Interviewer: How does a nanobody grip a largely helical surface where greasy side chains, which favor burial, lie among charged ones, which favor water? Our target is a PAS domain-containing protein from Fluviispira sanaruensis.

The target sequence is: MMDIIMILSNINNYFDFKEIHTLCPFGQNDMFSIVNILSEVLFASEGLKNFLGITDEEIIGKSSYDFTLQVENHEISETHGKLITEIGIVTKIKFRLIHKSGELFWVESTAKSFTQKNSEDTMFFCLMKQIHCF

The starting nanobody is: QVQLQESGGGLVQAGGSLRLSCAASGRTFSKYGMGWFRQAPGKEREFVAAVLSSKGGSYNADSVKGRFTISRDNAKNTVSLQMNSLKPEDTAVYYCAAATSRRPPLELFDYWGQGTQVTVSS

The two are predicted to dock like this:
Amino acid sequence: MMDIIMILSNINNYFDFKEIHTLCPFGQNDMFSIVNILSEVLFASEGLKNFLGITDEEIIGKSSYDFTLQVENHEISETHGKLITEIGIVTKIKFRLIHKSGELFWVESTAKSFTQKNSEDTMFFCLMKQIHCF
Amino acid sequence: QVQLQESGGGLVQAGGSLRLSCAASGRTFSKYGMGWFRQAPGKEREFVAAVLSSKGGSYNADSVKGRFTISRDNAKNTVSLQMNSLKPEDTAVYYCAAATSRRPPLELFDYWGQGTQVTVSS
Repeated sequence: MMDIIMILSNINNYFDFKEIHTLCPFGQNDMFSIVNILSEVLFASEGLKNFLGITDEEIIGKSSYDFTLQVENHEISETHGKLITEIGIVTKIKFRLIHKSGELFWVESTAKSFTQKNSEDTMFFCLMKQIHCF
Repeated sequence: QVQLQESGGGLVQAGGSLRLSCAASGRTFSKYGMGWFRQAPGKEREFVAAVLSSKGGSYNADSVKGRFTISRDNAKNTVSLQMNSLKPEDTAVYYCAAATSRRPPLELFDYWGQGTQVTVSS
């Protein structure tokens, strides 16, 4: 949690994530994404792409809901709704990601909205950790 | 850049149903997140429901969860609000709104309709 807030305080241009890596030392297994308010993926960490078995071409610009189970998308979209209606909150939610092979993996996603410095666009930063089934 | 016009408001008895519609004109309707807000007399405008992605689903304020359903039709450039099990406290002017970016909640919605009155009698 503290790490996601520190990362968000330093994000000012999502198209140049080399600077983010230098300023915010992610482990190579850290799984995170940045999506816009339409849930389109703008950035996916190497850890997330490796976890899902995918490339940038397969995820950048796609709906984040292409990688989650449809039955869980209502609950996920409600947490995104809270991020735009309740300023400054951090949400936590458990759901399943779909690997390229079709295998399902439980994750806990911690998310916060932020405003990109240069564009002033509102975006969601989503940090995910694999969890065991509950 | 987008103009919004609500319709479908009116008077309805408690327990009844009403469907609001919002027609959008202008460029690139599919690039907007869409929502409904409402304002009762003497109260601040409040969020009702939004659909930001056609693939994710809707989300609703707790006060209307289970009773109201937002939907959008990008081919017809419309967003609708189905309101069931209406209560007197749902009485308000309802506004359609479109979000393009960029700021904290409420400031995200840059384009607003003129509003349509919904009155729920007991």

Designer: It has to cover the first kind without stranding the second. All structures and binding effects here are computed, and would need confirming by experiment. Numbering runs sequentially along each chain, not by an antibody scheme.

Interviewer: Each round mutates the baseline, the best binder so far. How do G56W, L106F and L108N affect the favorability of binding?

Designer: It is predicted to fall sharply. In the baseline, CDR2's G56 grazes target Y65 and S77. In CDR3, L106 brushes target I84, while L108 rests against target I84 and T122. The variant has no reliable pose. Tryptophan may crowd CDR2, or polar asparagine may spoil the leucine's packing.

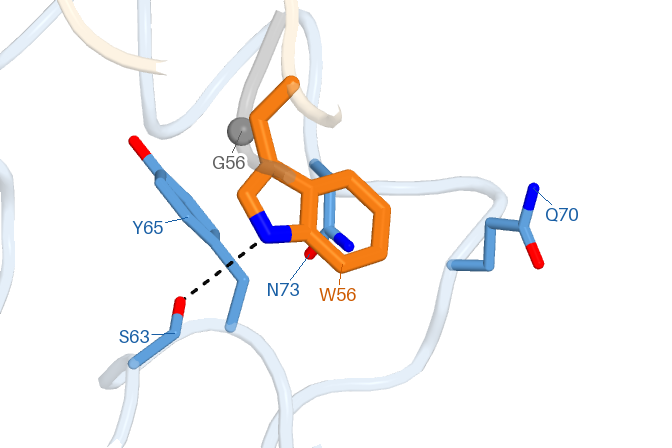
G56W near target S63, Y65 and N73, with the old side chain gray, the new one orange and target residues blue. Here and below, any dashes link polar atoms that lie close in one sampled model; only those that persist from model to model count as bonds in the text.

Interviewer: Tell me what K31R, K55R and Y59I do to affinity.

Designer: They lower the predicted affinity. CDR1's K31 hardly reaches target L38, but CDR2's K55 forms a salt bridge with target D66, and its Y59 lies against target E78 and G81. The variant cannot be placed confidently. Both arginines preserve charge, so I suspect the lost aromatic ring, though nothing isolates it.

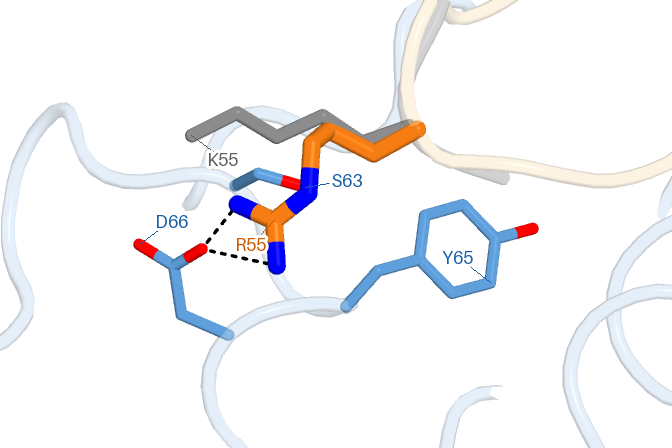
K55R with target S63, Y65 and D66.

Interviewer: Might S58K with R103I make this a weaker binder?

Designer: Yes, weaker in the prediction. Binder S58 skims target H74, S77 and E78, and binder R103 hydrogen-bonds through its backbone to target T122. Isoleucine keeps those backbone atoms, but its branching could alter the loop's shape. Without a dependable pose, that remains a guess.

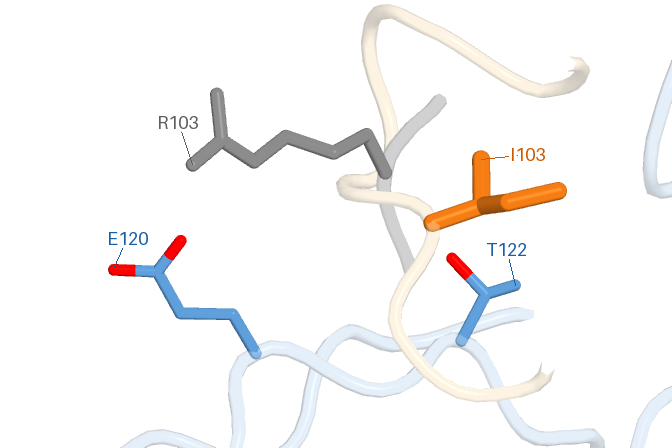
R103I laid onto the baseline pose, with target E120 and T122.

Interviewer: Is binding better after G57K and P105L, or not?

Designer: No, it is computed to be far worse. Binder G57 sits lightly against target S77, and binder P105 meets target I84 and I87. No convincing pose emerges. Lysine may fit poorly beside the helix, or losing proline may loosen CDR3; this round cannot separate them.

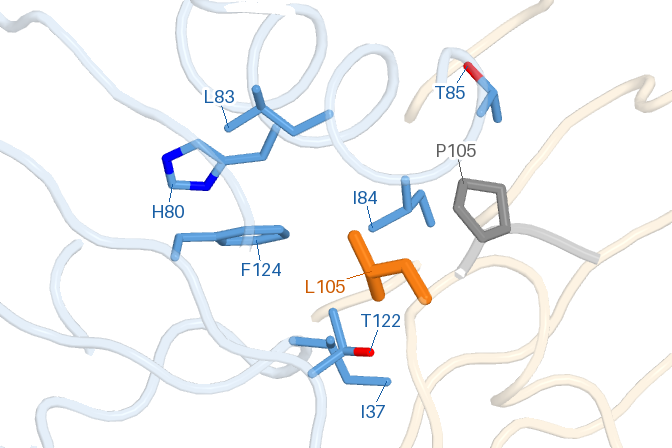
P105L laid onto the baseline pose, with target L83, I84 and T122.

Interviewer: Would ordering G56L, G57S and A99S give me a better binder?

Designer: No, a much worse one is expected, so the starting design stays. The binder's glycines just reach target S77, with G56 also near target Y65, and CDR3's A99 grazes target I37. The new contacts are uncertain. Glycine permits turns that other residues resist, so CDR2 may be strained.

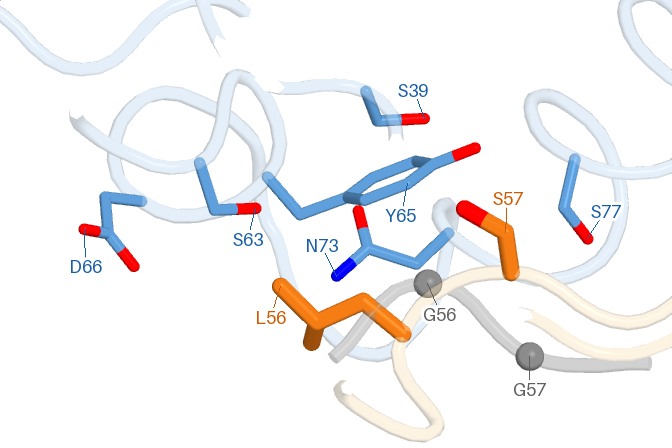
G56L and G57S laid onto the baseline pose, with target Y65, N73 and S77.

Interviewer: How does the favorability of binding respond to L52F, P105L and L106R?

Designer: It goes up in the prediction, and all three enter the baseline. In CDR2, F52 keeps the leucine's contact with target I84 and adds target I37. Binder L105 still covers target I84 and I87, and gains a backbone hydrogen bond to target T122, plausibly because leucine has the amide hydrogen that proline lacks. Binder R106 leans on target I87, where leucine only brushed I84. The credit cannot be divided, but P105L is evidently tolerated in this company.

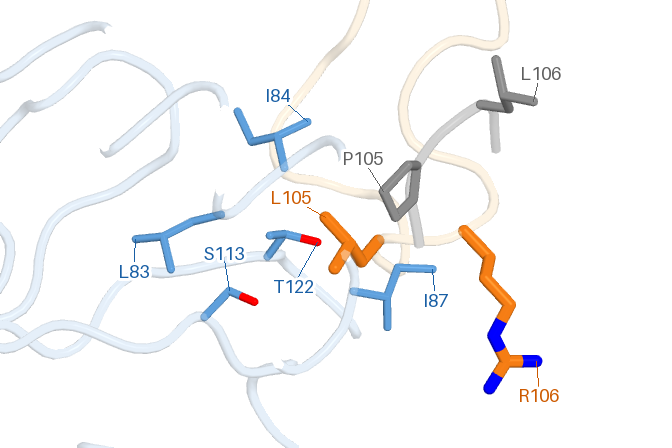
P105L and L106R near target I84, I87 and T122, with the old binder laid onto the new pose.

Interviewer: What do G56L, Y59H and L105R do to affinity?

Designer: They lower it greatly, as modelled. Binder Y59 spans target E78, G81, K82 and T85, binder L105 covers target I84 and I87, and binder G56 skims target Y65 and N73. There is no trustworthy new pose. A smaller ring, a charge against isoleucines or the lost glycine could each be responsible.

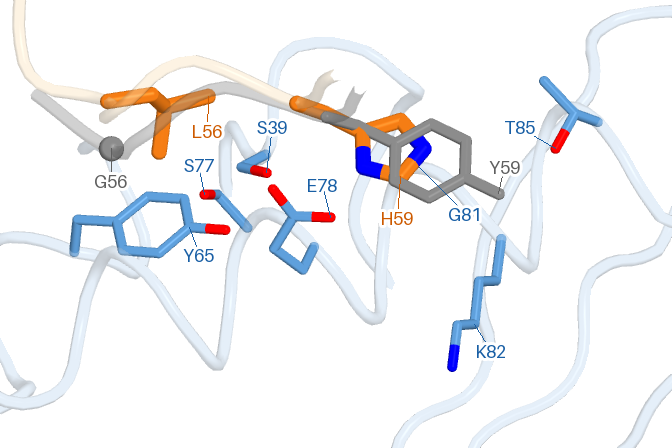
Y59H and G56L with target Y65, E78, G81 and T85.

Interviewer: I wonder whether K31R and F52L weaken the binder.

Designer: It is predicted to be stronger, in fact, and both are kept. Binder R31 preserves the salt bridge that K31 now makes with target E40. The restored L52 gives up target I37 but holds I84, while neighboring binder S53 gains packing against target L38 and a hydrogen bond to its backbone. The smaller leucine may let CDR2 settle, which suggests phenylalanine was not needed for the earlier gain.

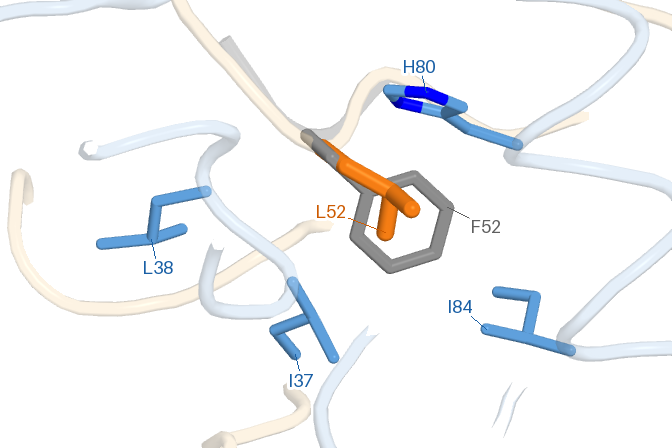
F52L with target I37, L38, H80 and I84.

Interviewer: Is binding better after S53D, Y59W and R103H?

Designer: No, far worse by the prediction. Binder S53 holds that new bond to target L38, Y59 lies on target E78 and G81, and R103 pairs its backbone with target T122. The variant's placement is unresolved. Aspartate cannot donate a hydrogen bond as serine's hydroxyl can, and tryptophan may be too broad for the helix face.

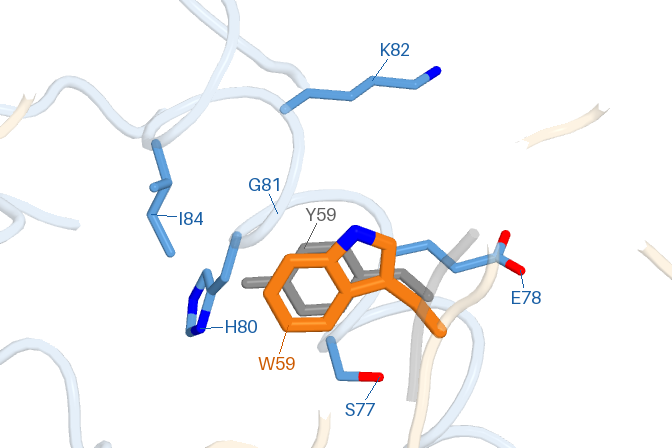
Y59W with target E78, G81 and K82.

Interviewer: Would I get a better binder by ordering R31K, L52Y and G57F?

Designer: No, the prediction is a far worse one. Binder R31 pairs with target E40, L52 contacts target I84, and G57's backbone hydrogen-bonds to target S77. No pose is secure. Lysine has already made that salt bridge, so suspicion falls on burying tyrosine's hydroxyl or forcing a ring into the glycine's place.

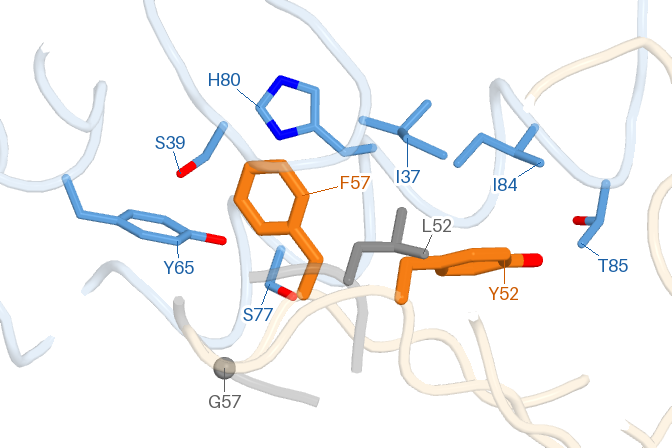
L52Y and G57F with target I37, S77, H80 and I84.

Interviewer: How is the favorability of binding affected by S30M, G57D and L105I?

Designer: It is computed to rise, making this the baseline. Binder D57 keeps the backbone bond to target S77 and adds packing against target H74, so glycine is not essential there. Binder I105 retains the leucine's contacts and also nestles against target T122, perhaps because its branching fits more snugly. In CDR1, M30 only grazes target L38, as serine did, making it the least likely contributor.

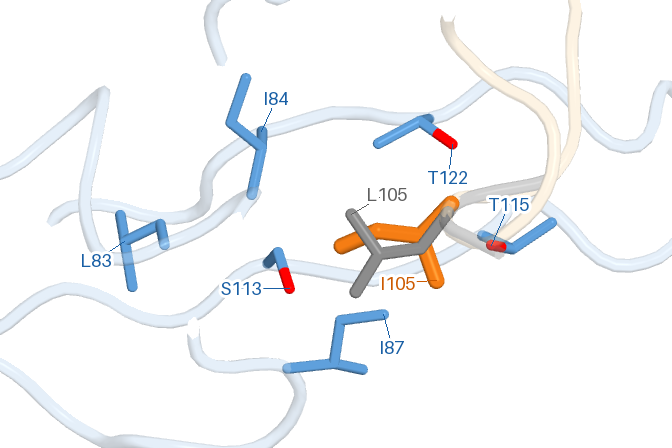
L105I with target I84, I87 and T122.

Interviewer: Tell me what Y32A and T100N do to affinity.

Designer: They lower it in the model. Before and after, binder position 32 scarcely meets target L38, and position 100 scarcely meets target I37. But binder S101 loses hydrogen bonds to the backbones of target I37 and T122, gaining only packing on I37. The mutated residues may help position that serine.

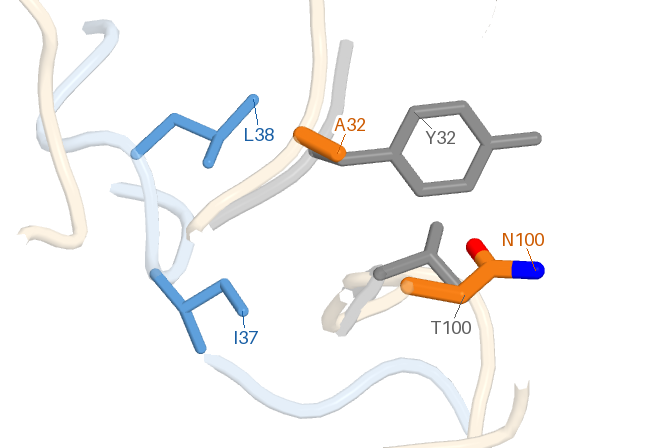
Y32A and T100N with target I37 and L38.

Interviewer: Could you tell me if L52E, Y59A and R103N make a weaker binder?

Designer: Yes, a much weaker one is predicted. Binder L52 sits against target H80 and I84, Y59 lines the helix and hydrogen-bonds to target T85, and R103 bonds to target T122. The variant finds no credible pose. Glutamate probably brings charge where it is hard to bury, and alanine cannot cover what tyrosine does.

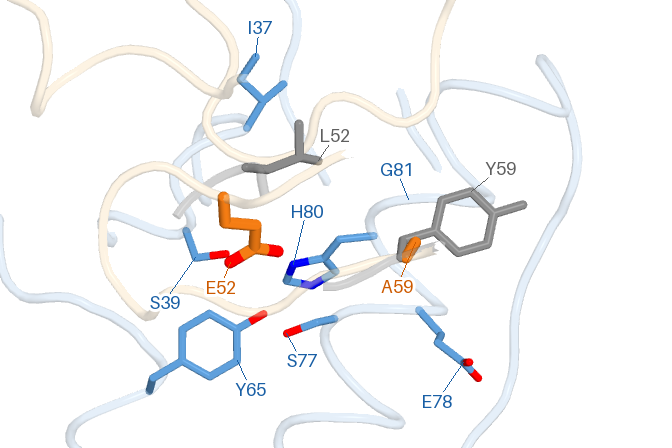
Y59A and L52E laid onto the baseline pose, with target E78, H80 and G81.

Interviewer: After R103I, L108S and F109L, is binding better or not?

Designer: It is modelled as far worse. In the baseline, R103 bonds to target T122, L108 touches target I37, I84 and T122, and F109 also meets target I84. The variant docks differently: I103 lies on target Y14, S108 hydrogen-bonds to target D121, and L109 contacts both. Thinning the hydrophobic cover over target I84 may cost CDR3 its anchorage.

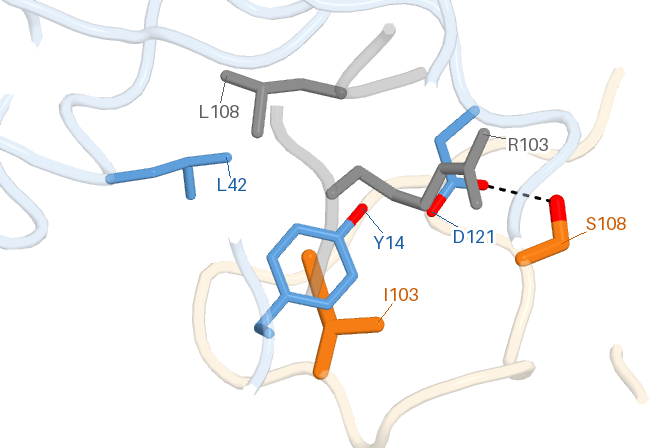
R103I and L108S near target Y14 and D121, with the old binder laid onto the new pose.

Interviewer: Would ordering Y59W and S101H improve on what I have?

Designer: No, expect a far worse binder. Its W59 keeps target E78 and G81 and reaches I84, but loses K82 and T85, hydrogen bond included. Binder H101 keeps the backbone pairing with target T122 and meets target N36 and D121, but forfeits serine's side-chain bonds. Elsewhere, binder R102 gains packing on target D121, while binder L52, K55 and F109 lose target H80, Y65 and I84, respectively. The larger rings seem to disturb the wider fit.

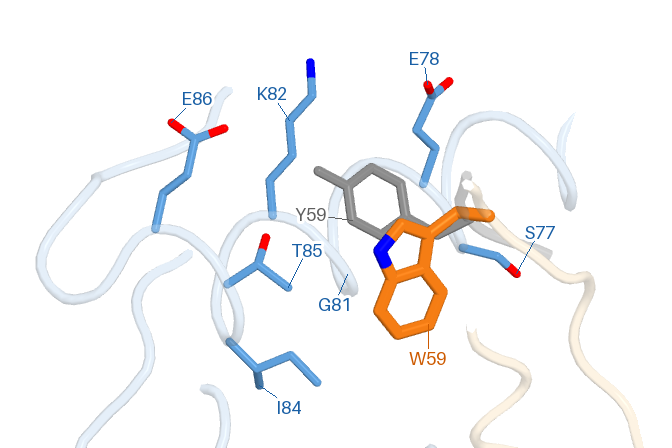
Y59W with target E78, G81, I84 and T85.

Interviewer: Which design comes out best overall?

Designer: The one carrying S30M, K31R, G57D, P105I and L106R relative to the start. Its predicted binding is far better than the original's, with moderate confidence in the interface.

Its sequence is: QVQLQESGGGLVQAGGSLRLSCAASGRTFMRYGMGWFRQAPGKEREFVAAVLSSKGDSYNADSVKGRFTISRDNAKNTVSLQMNSLKPEDTAVYYCAAATSRRPIRELFDYWGQGTQVTVSS

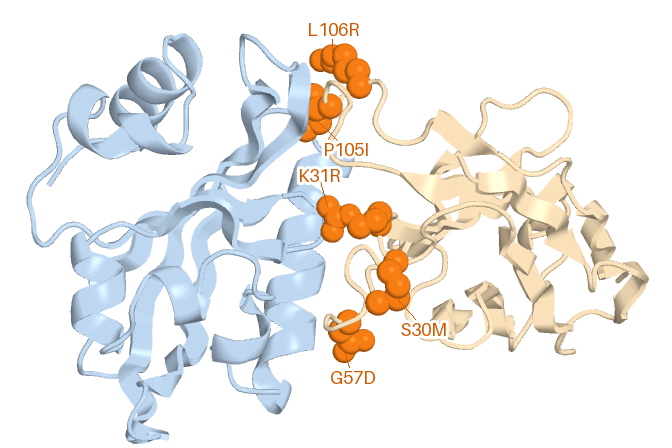
The final complex, with the target pale blue, the binder pale orange and side chains that differ from the start as orange spheres.

Interviewer: What does this target want from a binder?

Designer: The predictions favor hydrophobic cover around target I84, supplied by binder L52, I105, L108 and F109, with R106 against target I87. They favor CDR3 backbone bonds to target T122 from positions 101, 103 and 105, small hydroxyl side chains at binder 53 and 101 to reach the target's backbone, and tyrosine at 59 along the helix. Around these, binder R31, K55, K65 and R102 pair with target E40, D66, E78 and D121, respectively.

They disfavor bulk at binder 56, charge at 52 or 105, polar residues at 108, and replacing Y59 or R103. Position 57 accepts aspartate, while lysine, serine and phenylalanine appear only in losing designs. Because every round combines mutations, each of these preferences is an inference.